# Nanobody mutants against an Actinomycetes cupin

The target is a cupin from Actinomycetes.

Target sequence: MIEDALSVTPVTPAGEVTVVAASFGELVEAHPGQPGRVASSRVLKADGVRLVHLAFDDGQQLTEHTAPVPILLQCVTGRFTIEVAERRIELAPGGIVHLTRRLPHAVTAHGESRLLITLLDSADWD

Starting nanobody: QVQLVESGGGLVQAGGSLRLSCAASGFTSSIKQSGWYRQAPGKEREFVAAIETIGEFTYYADSVKGRFTISRDNAKNTVYLQMNSLKPEDTAVYYCAVVLSDGSGPDAPPDYWGQGTQVTVSS

Computed backbone of the complex, before any changes:
């Protein structure tokens, strides 16, 4: 069933506000990692945007992949290497990179690390 | 009962296209990743493509990049593999597979497999 346990993510109604987290510390605490895997959590679904939190153990990676929409990658804790468009980009906490739609990239964690991904779901661009 | 049902396999000439479908039902845990693997005669099963449920990130084996596209229909809980520019080397049994959010780690095989569908690409 398509509507099983995967379907429940908060949606912010028009004219309302959702606090995803009051700080990066609270975000990290609310979404613990899982040993032996990159743990992903949907932390917001709203008009035009989704937020996904990823928890990595040292040396874990997302091998080369694409996202269907433009994304922001933000390092919350730890450190990441982002390989994209024949470049290597190093992100430390607070670092942000913007990737255009369907740009192939890989993400490698150095130490226990946390990544926030903002997916920019825009109907106005289509 | 958990089921993964593949369809869309068949015989096609080189350069042609096929679209595989995998319908998933009966899962009680969240699906983290859905994907396609293939096994040619005399070879080990190999990764082809995957799509993550959260974020819809897609992954491809080097051998199929630019030719194959994985996609997902959330309303139908179905994953597709569009295979273009098919080569004889793509001949294999193609398996749908899922990884659950509370299942095996990233270094382990998928948690559930379909029965497979034969794709044969002739010269």
């Amino acid at each position: 069933m398509i509507e099983d346990a995967l379907s429940v993510t908060p949606v912010t109604p028009a004219g309302e506000v959702t606090v995803v987290a009051a700080s990066f510390g609270e975000l990290v605490e609310a979404h613990p990692g899982q040993p032996g895997r990159v743990a992903s959590s949907r932390v917001l679904k709203a008009d035009g945007v989704r937020l996904v939190h990823l928890a990595f153990d040292d040396g874990q990676q997302l091998t080369e992949h694409t996202a269907p929409v433009p994304i922001l990658l933000q390092c919350v804790t730890g450190r990441f290497t982002i390989e994209v468009a024949e470049r290597r980009i190093e992100l430390a906490p607070g670092g942000i990179v913007h990737l255009t739609r369907r740009l192939p990239h890989a993400v490698t964690a150095h130490g226990e690390s946390r990544l926030l991904i903002t997916l920019l779901d825009s109907a106005d661009w289509d | 009962q958990v089921q993964l049902v593949e369809s869309g396999g068949g015989l096609v000439q080189a350069g042609g296209s096929l679209r595989l479908s995998c319908a998933a039902s009966g899962f009680t845990s969240s699906i983290k990743q859905s994907g396609w693997y293939r096994q040619a005669p005399g070879k080990e099963r190999e990764f082809v493509a995957a799509i993550e449920t959260i974020g819809e990130f897609t992954y491809y084996a080097d051998s199929v990049k630019g030719r194959f596209t994985i996609s997902r229909d959330n309303a139908k809980n179905t994953v597709y593999l569009q295979m273009n520019s098919l080569k004889p080397e793509d001949t294999a049994v193609y398996y749908c597979a899922v990884v659950l959010s509370d299942g095996s780690g990233p270094d382990a095989p998928p948690d559930y497999w379909g029965q497979g569908t034969q794709v044969t690409v002739s010269s």

All structures and effects on binding here are computed predictions rather than measurements.

## Y to L at position 59

Problem. How does leucine at this CDR2 position compare with the starting nanobody, our first reference?

Solution. It is predicted to be very damaging. Y59 rests against target H65, whereas the mutant cannot be placed reliably. Leucine is hydrophobic but may be a poor substitute for a flat ring against histidine. A change is carried forward only when its mutant beats the reference, so Y59 stays.

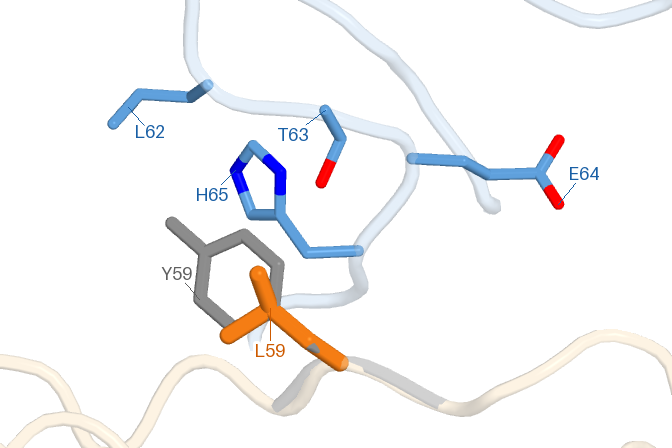
Y to L at position 59 on the reference pose near target H65, with the old side chain gray, the new orange and target residues blue. Each close-up shows one of several predicted models, with close polar atoms joined by dashes; the text counts only contacts that most of the models share.

## E to L at position 56, F to N at position 57

Problem. What follows from changing these CDR2 neighbours together?

Solution. The mutant comes out far behind in the prediction. In the reference, E56 forms a salt bridge with target R50 and touches P68, while F57 lies against target H65, A67 and I117. The mutant has no dependable pose, and losing either the charge or the ring could be responsible.

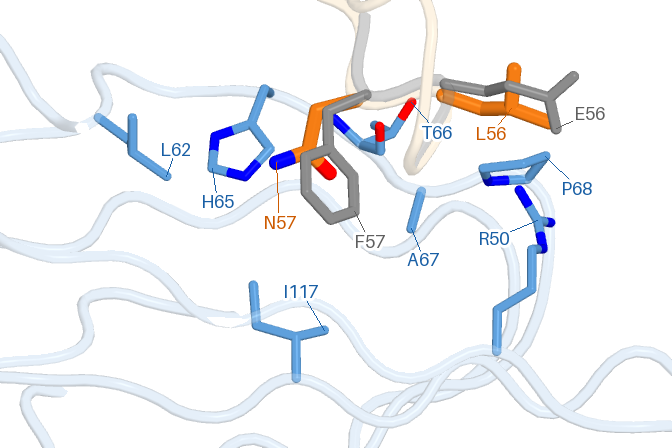
E to L at position 56 and F to N at position 57 on the reference pose, near target R50, H65 and I117.

## S to A at position 30, S to D at position 101

Problem. How does alanine in CDR1 fare with aspartate in CDR3?

Solution. The pair is expected to hurt. S30 contacts target L6, and S101 grazes target R37. An acid near arginine might seem attractive, but the mutant's placement is too uncertain to show any pairing or single out either change.

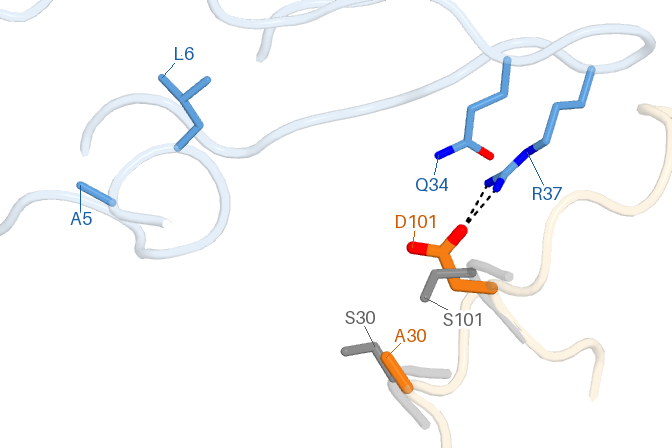
S to A at position 30 and S to D at position 101, with target L6 and R37.

## D to S at position 102

Problem. Does removing this CDR3 charge matter?

Solution. It is predicted to be tolerated, scoring about level with the reference. Aspartate only brushes target R37, and serine brushes R37 and Q34, so there seems little to lose. Elsewhere, new packing against target E3 and E64 may be offset by binder D62 approaching the like-charged E64. The reference keeps D102.

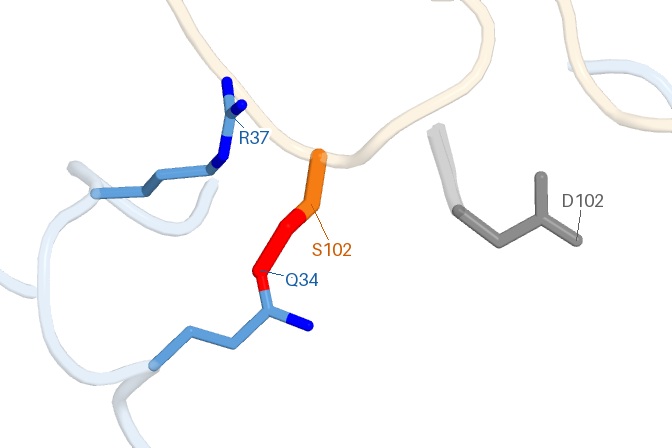
D to S at position 102 near target Q34 and R37, with the reference laid onto the mutant's pose.

## S to H at position 101, P to T at position 106

Problem. What do histidine and threonine do to CDR3?

Solution. They bring a large predicted gain, and this mutant becomes the reference. H101 and T106 merely skim target R37 and T63, respectively, but the pose shifts. Binder D102 gains a backbone hydrogen bond to target R37, while S104 settles against target V38 and hydrogen bonds to S40. Removing a rigid proline may let the loop seat differently, though neither change is tested alone.

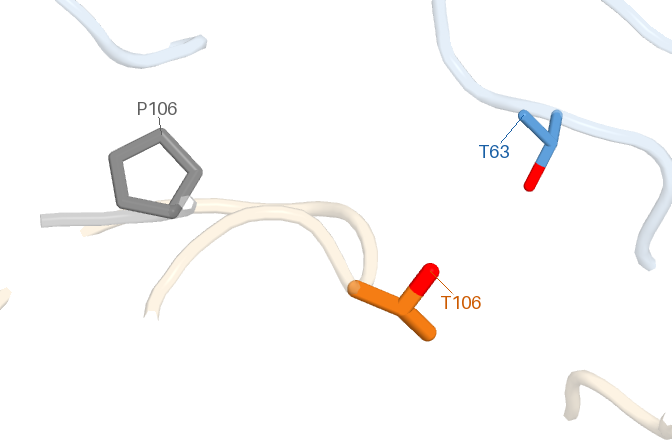
P to T at position 106 near target T63, with the previous reference laid onto the new pose.

## S to G at position 104, G to R at position 105

Problem. What happens when one CDR3 residue shrinks and its neighbour grows?

Solution. The mutant scores far below the reference. S104 shares a backbone-to-backbone hydrogen bond with target V38, nestles against V38 and L62, and bonds to S40. G104 and R105 make only glancing contacts, and binder D102 loses its bond to target R37. Moving the flexible glycine and adding bulk may reshape the loop.

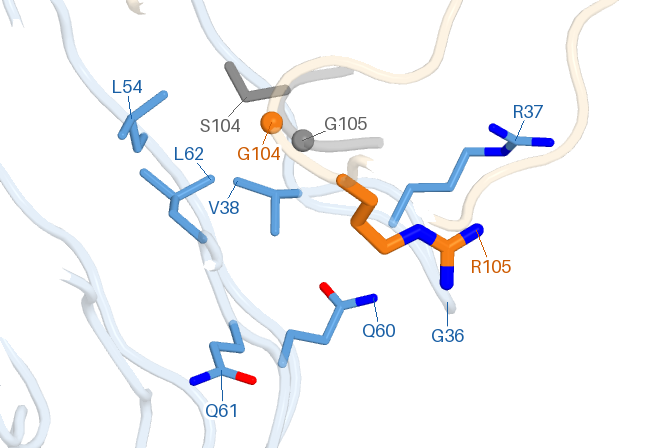
S to G at position 104 and G to R at position 105, with target V38, Q61 and L62.

## H to L at position 101, T to L at position 106

Problem. How do leucines fare at these CDR3 sites?

Solution. A large loss is predicted, with no trustworthy pose. H101 and T106 hardly reach target R37 and T63, so direct contacts do not explain it. An effect on loop shape is possible.

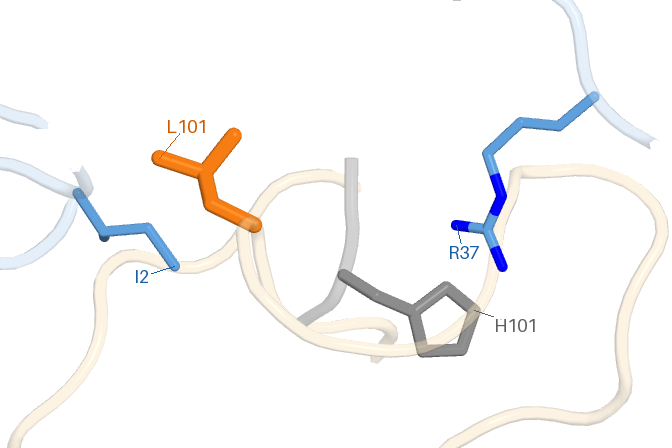
H to L at position 101 on the reference pose, near target I2 and R37.

## F to G at position 57

Problem. What is the effect of deleting this CDR2 side chain?

Solution. It is expected to hurt badly. F57 covers target H65, A67 and I117, and without it the binder finds no convincing position. Glycine probably leaves this largely nonpolar patch bare and loosens the loop. The earlier mutant carrying asparagine here fits the same need for hydrophobic bulk.

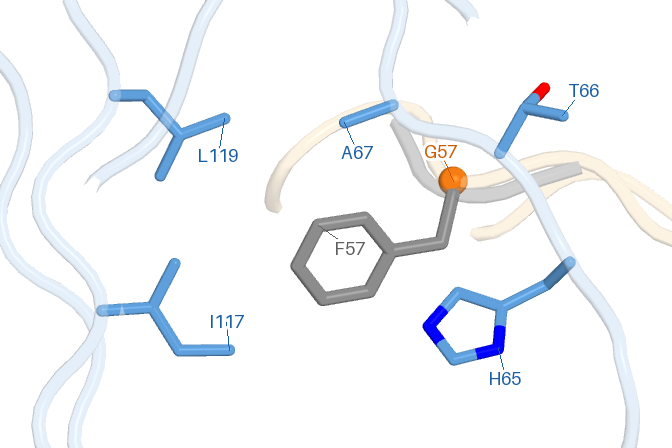
F to G at position 57 on the reference pose, with target H65, A67 and I117.

## K to Q at position 32

Problem. How does a neutral amide compare with lysine in CDR1?

Solution. It comes out far behind in the prediction. K32 has no stable target contact, whereas Q32 hydrogen bonds to target R37. However, the pose shifts, binder D102 loses its bond to R37, and S104 loses its bond and packing with target V38. The new contact apparently comes at the expense of more useful ones.

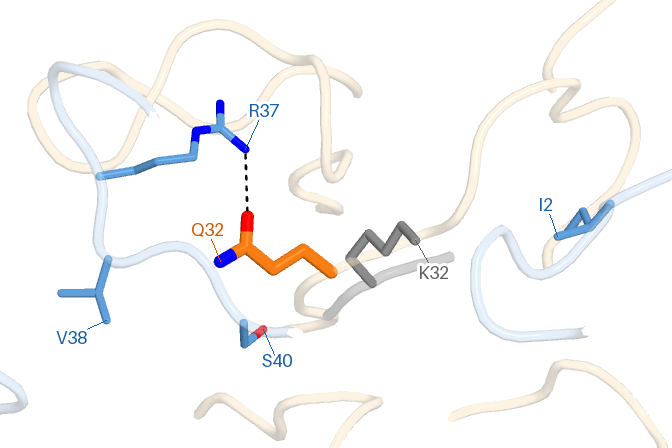
K to Q at position 32, with target R37, V38 and S40.

## I to L at position 31, Y to M at position 59

Problem. What comes of these hydrophobic replacements in CDR1 and CDR2?

Solution. Together they are predicted to be very damaging. I31 only grazes target A5, while Y59 now leans on target T63 and H65. The lost ring is the likelier cause, given the earlier leucine at 59, but paired changes and an uncertain pose leave this open.

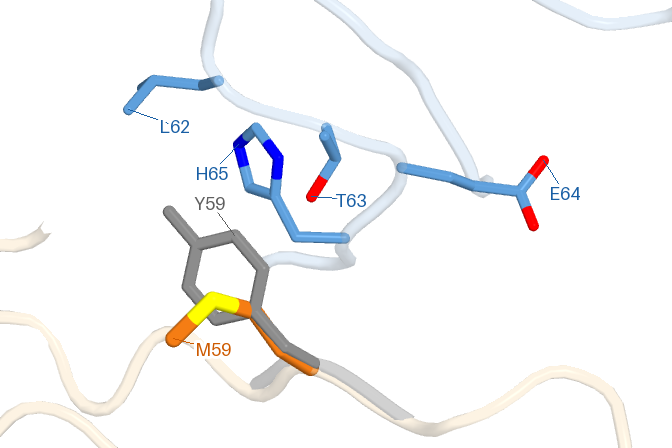
Y to M at position 59 on the reference pose, near target T63 and H65.

## D to N at position 102

Problem. What if this CDR3 acid becomes an amide?

Solution. The change is predicted to be advantageous, and N102 joins the reference. D102 hydrogen bonds to target Q34 and R37, whereas N102 lightly touches Q34 and the stretch from R37 to S41. Binder S104 also loses its bond to target S40 and its packing on L62. These contacts do not explain the gain, and charge removal alone is a doubtful reason, since serine made no clear difference earlier.

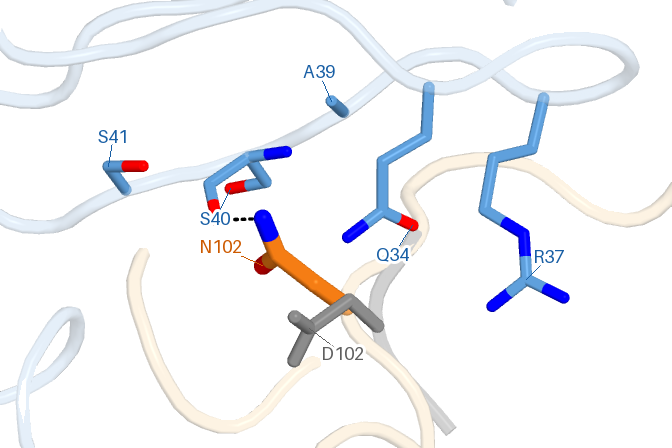
D to N at position 102, with target Q34, R37 and S40.

## E to G at position 56, N to D at position 102

Problem. How does removing an acid from CDR2 while restoring one in CDR3 fare?

Solution. The result is a large predicted loss, without a reliable pose. Glycine cannot keep the salt bridge from E56 to target R50, and D102 undoes the preceding change. Both may contribute.

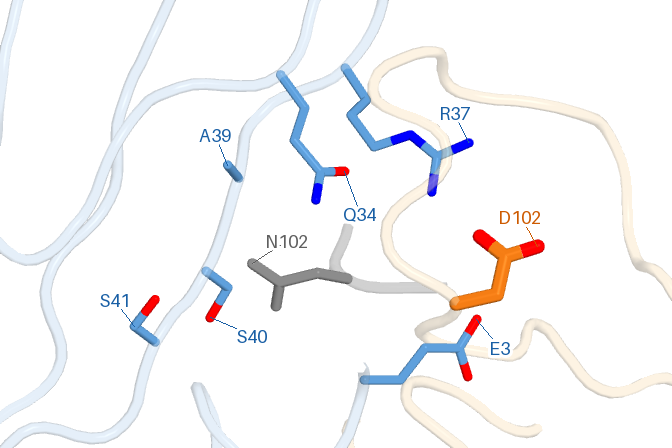
N to D at position 102 on the reference pose, near target R37, A39 and S40.

## E to G at position 56

Problem. What does this glycine do with N102 left in place?

Solution. The mutant scores far below the reference. The salt bridge to target R50 and packing on P68 fade to marginal contacts, and binder I54 loses its packing on target S41. This isolates the value of E56, which probably helps anchor CDR2.

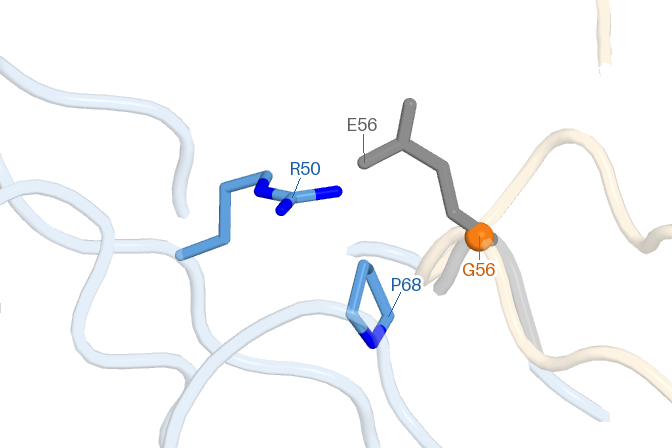
E to G at position 56, with target R50 and P68.

## I to P at position 54, Y to N at position 59

Problem. How does CDR2 respond to proline and asparagine?

Solution. The pair is expected to hurt greatly, and its placement is unresolved. I54 sits against target S41, R42 and V52 and makes a backbone hydrogen bond to R50. Proline restricts the backbone and lacks an amide hydrogen, while N59 offers no ring to target T63 and H65. Either could explain the loss.

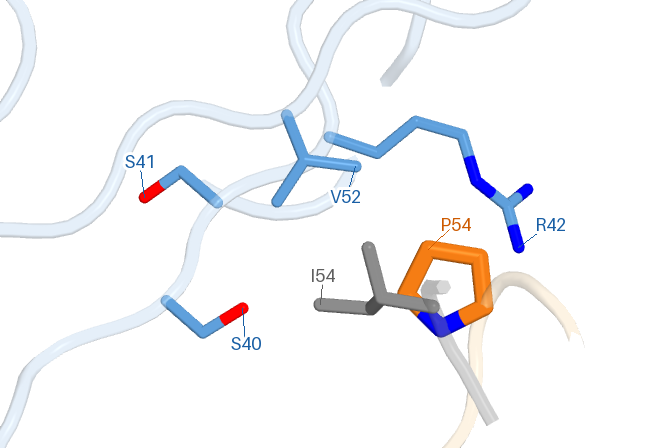
I to P at position 54 on the reference pose, with target S41, R42 and V52.

## E to D at position 56, T to P at position 106

Problem. What results from shortening the CDR2 acid and returning proline to CDR3?

Solution. This mutant falls far behind in the prediction. D56 keeps the salt bridge to target R50 and packing on P68, P106 skims target T63 as threonine does, and binder S104 even regains its bond to target S40. The contacts offer no explanation. Reduced reach or a stiffer loop might matter, but the two cannot be separated.

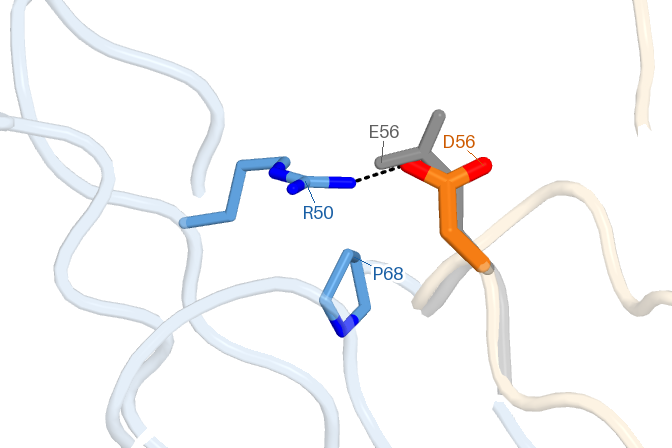
E to D at position 56, with target R50 and P68.

## S to R at position 104

Problem. How does a long, positive side chain fare at this CDR3 site?

Solution. It is predicted to be very damaging. S104 lies against target V38, with their backbones hydrogen bonded, and the mutant has no credible pose. Arginine may be too large for so close an approach, or be repelled by target R37.

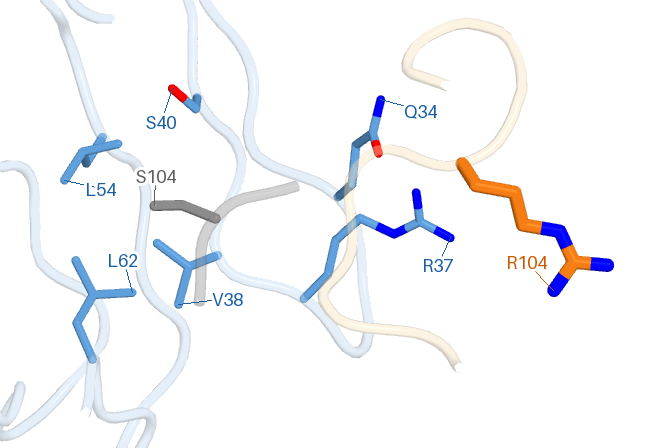
S to R at position 104 on the reference pose, near target R37, V38 and L62.

## Y to H at position 59

Problem. How does another aromatic ring compare in CDR2?

Solution. Histidine scores far below tyrosine. Y59 rests on target T63 and H65, whereas the mutant's position is uncertain. Taken with the leucine result, this suggests that neither aromaticity nor hydrophobicity suffices, and that tyrosine's size and shape matter.

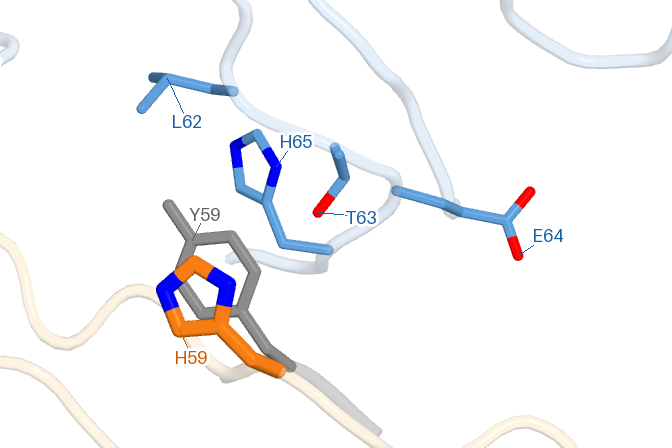
Y to H at position 59, with target T63 and H65.

## S to E at position 30, G to S at position 103

Problem. What do an acid in CDR1 and a serine in CDR3 do together?

Solution. They come out ahead in the prediction, and both are kept. S30 has no lasting contact in the reference, but the longer, negative E30 forms a salt bridge with target R42. S103 packs against target R37, which glycine only brushes, while binder H101 loses packing there. Either new contact could account for the gain.

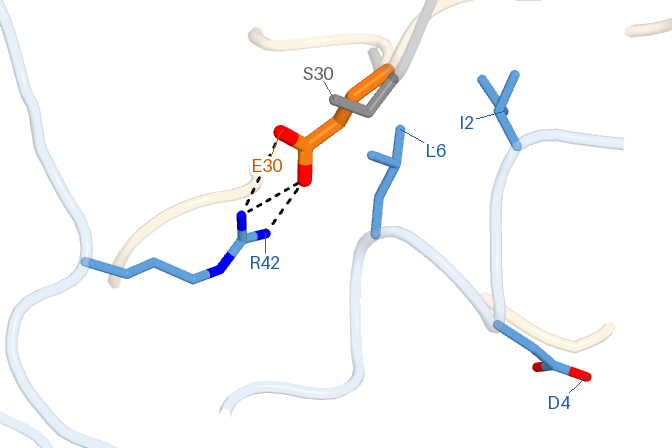
S to E at position 30, with target R42 and L6.

## The final design and what this target wants

The best design overall: QVQLVESGGGLVQAGGSLRLSCAASGFTSEIKQSGWYRQAPGKEREFVAAIETIGEFTYYADSVKGRFTISRDNAKNTVYLQMNSLKPEDTAVYYCAVVLHNSSGTDAPPDYWGQGTQVTVSS

It carries E30, H101, N102, S103 and T106, has a confidently modelled interface, and comes out far ahead of the start in the prediction.

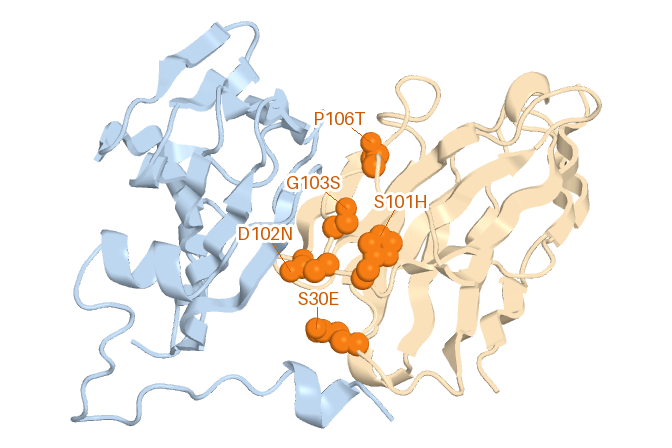
The final complex, with the target pale blue, the binder pale orange and side chains that differ from the start as orange spheres.

The predictions favor keeping CDR2 intact: hydrophobic I54 against target S40, R42 and V52, acidic E56 at target R50, aromatic F57 over target H65, A67 and I117, and tyrosine at 59 against target T63 and H65. Binder T58 hydrogen bonds to target T66, and framework K65 pairs with target E64, though neither is varied.

In CDR3 they favor small polar residues. N102 contacts target A39 and bonds to the S40 backbone, S103 meets target R37, S104 pairs backbones with target V38, and T106 hydrogen bonds to target T63. In CDR1, an acid at 30 complements target R42, although its predicted benefit is seen only alongside S103.

The predictions disfavor stripping CDR2 of its acid or large rings, putting arginine at 104, and replacing K32 with glutamine, whose new hydrogen bond comes with the loss of CDR3's backbone contacts.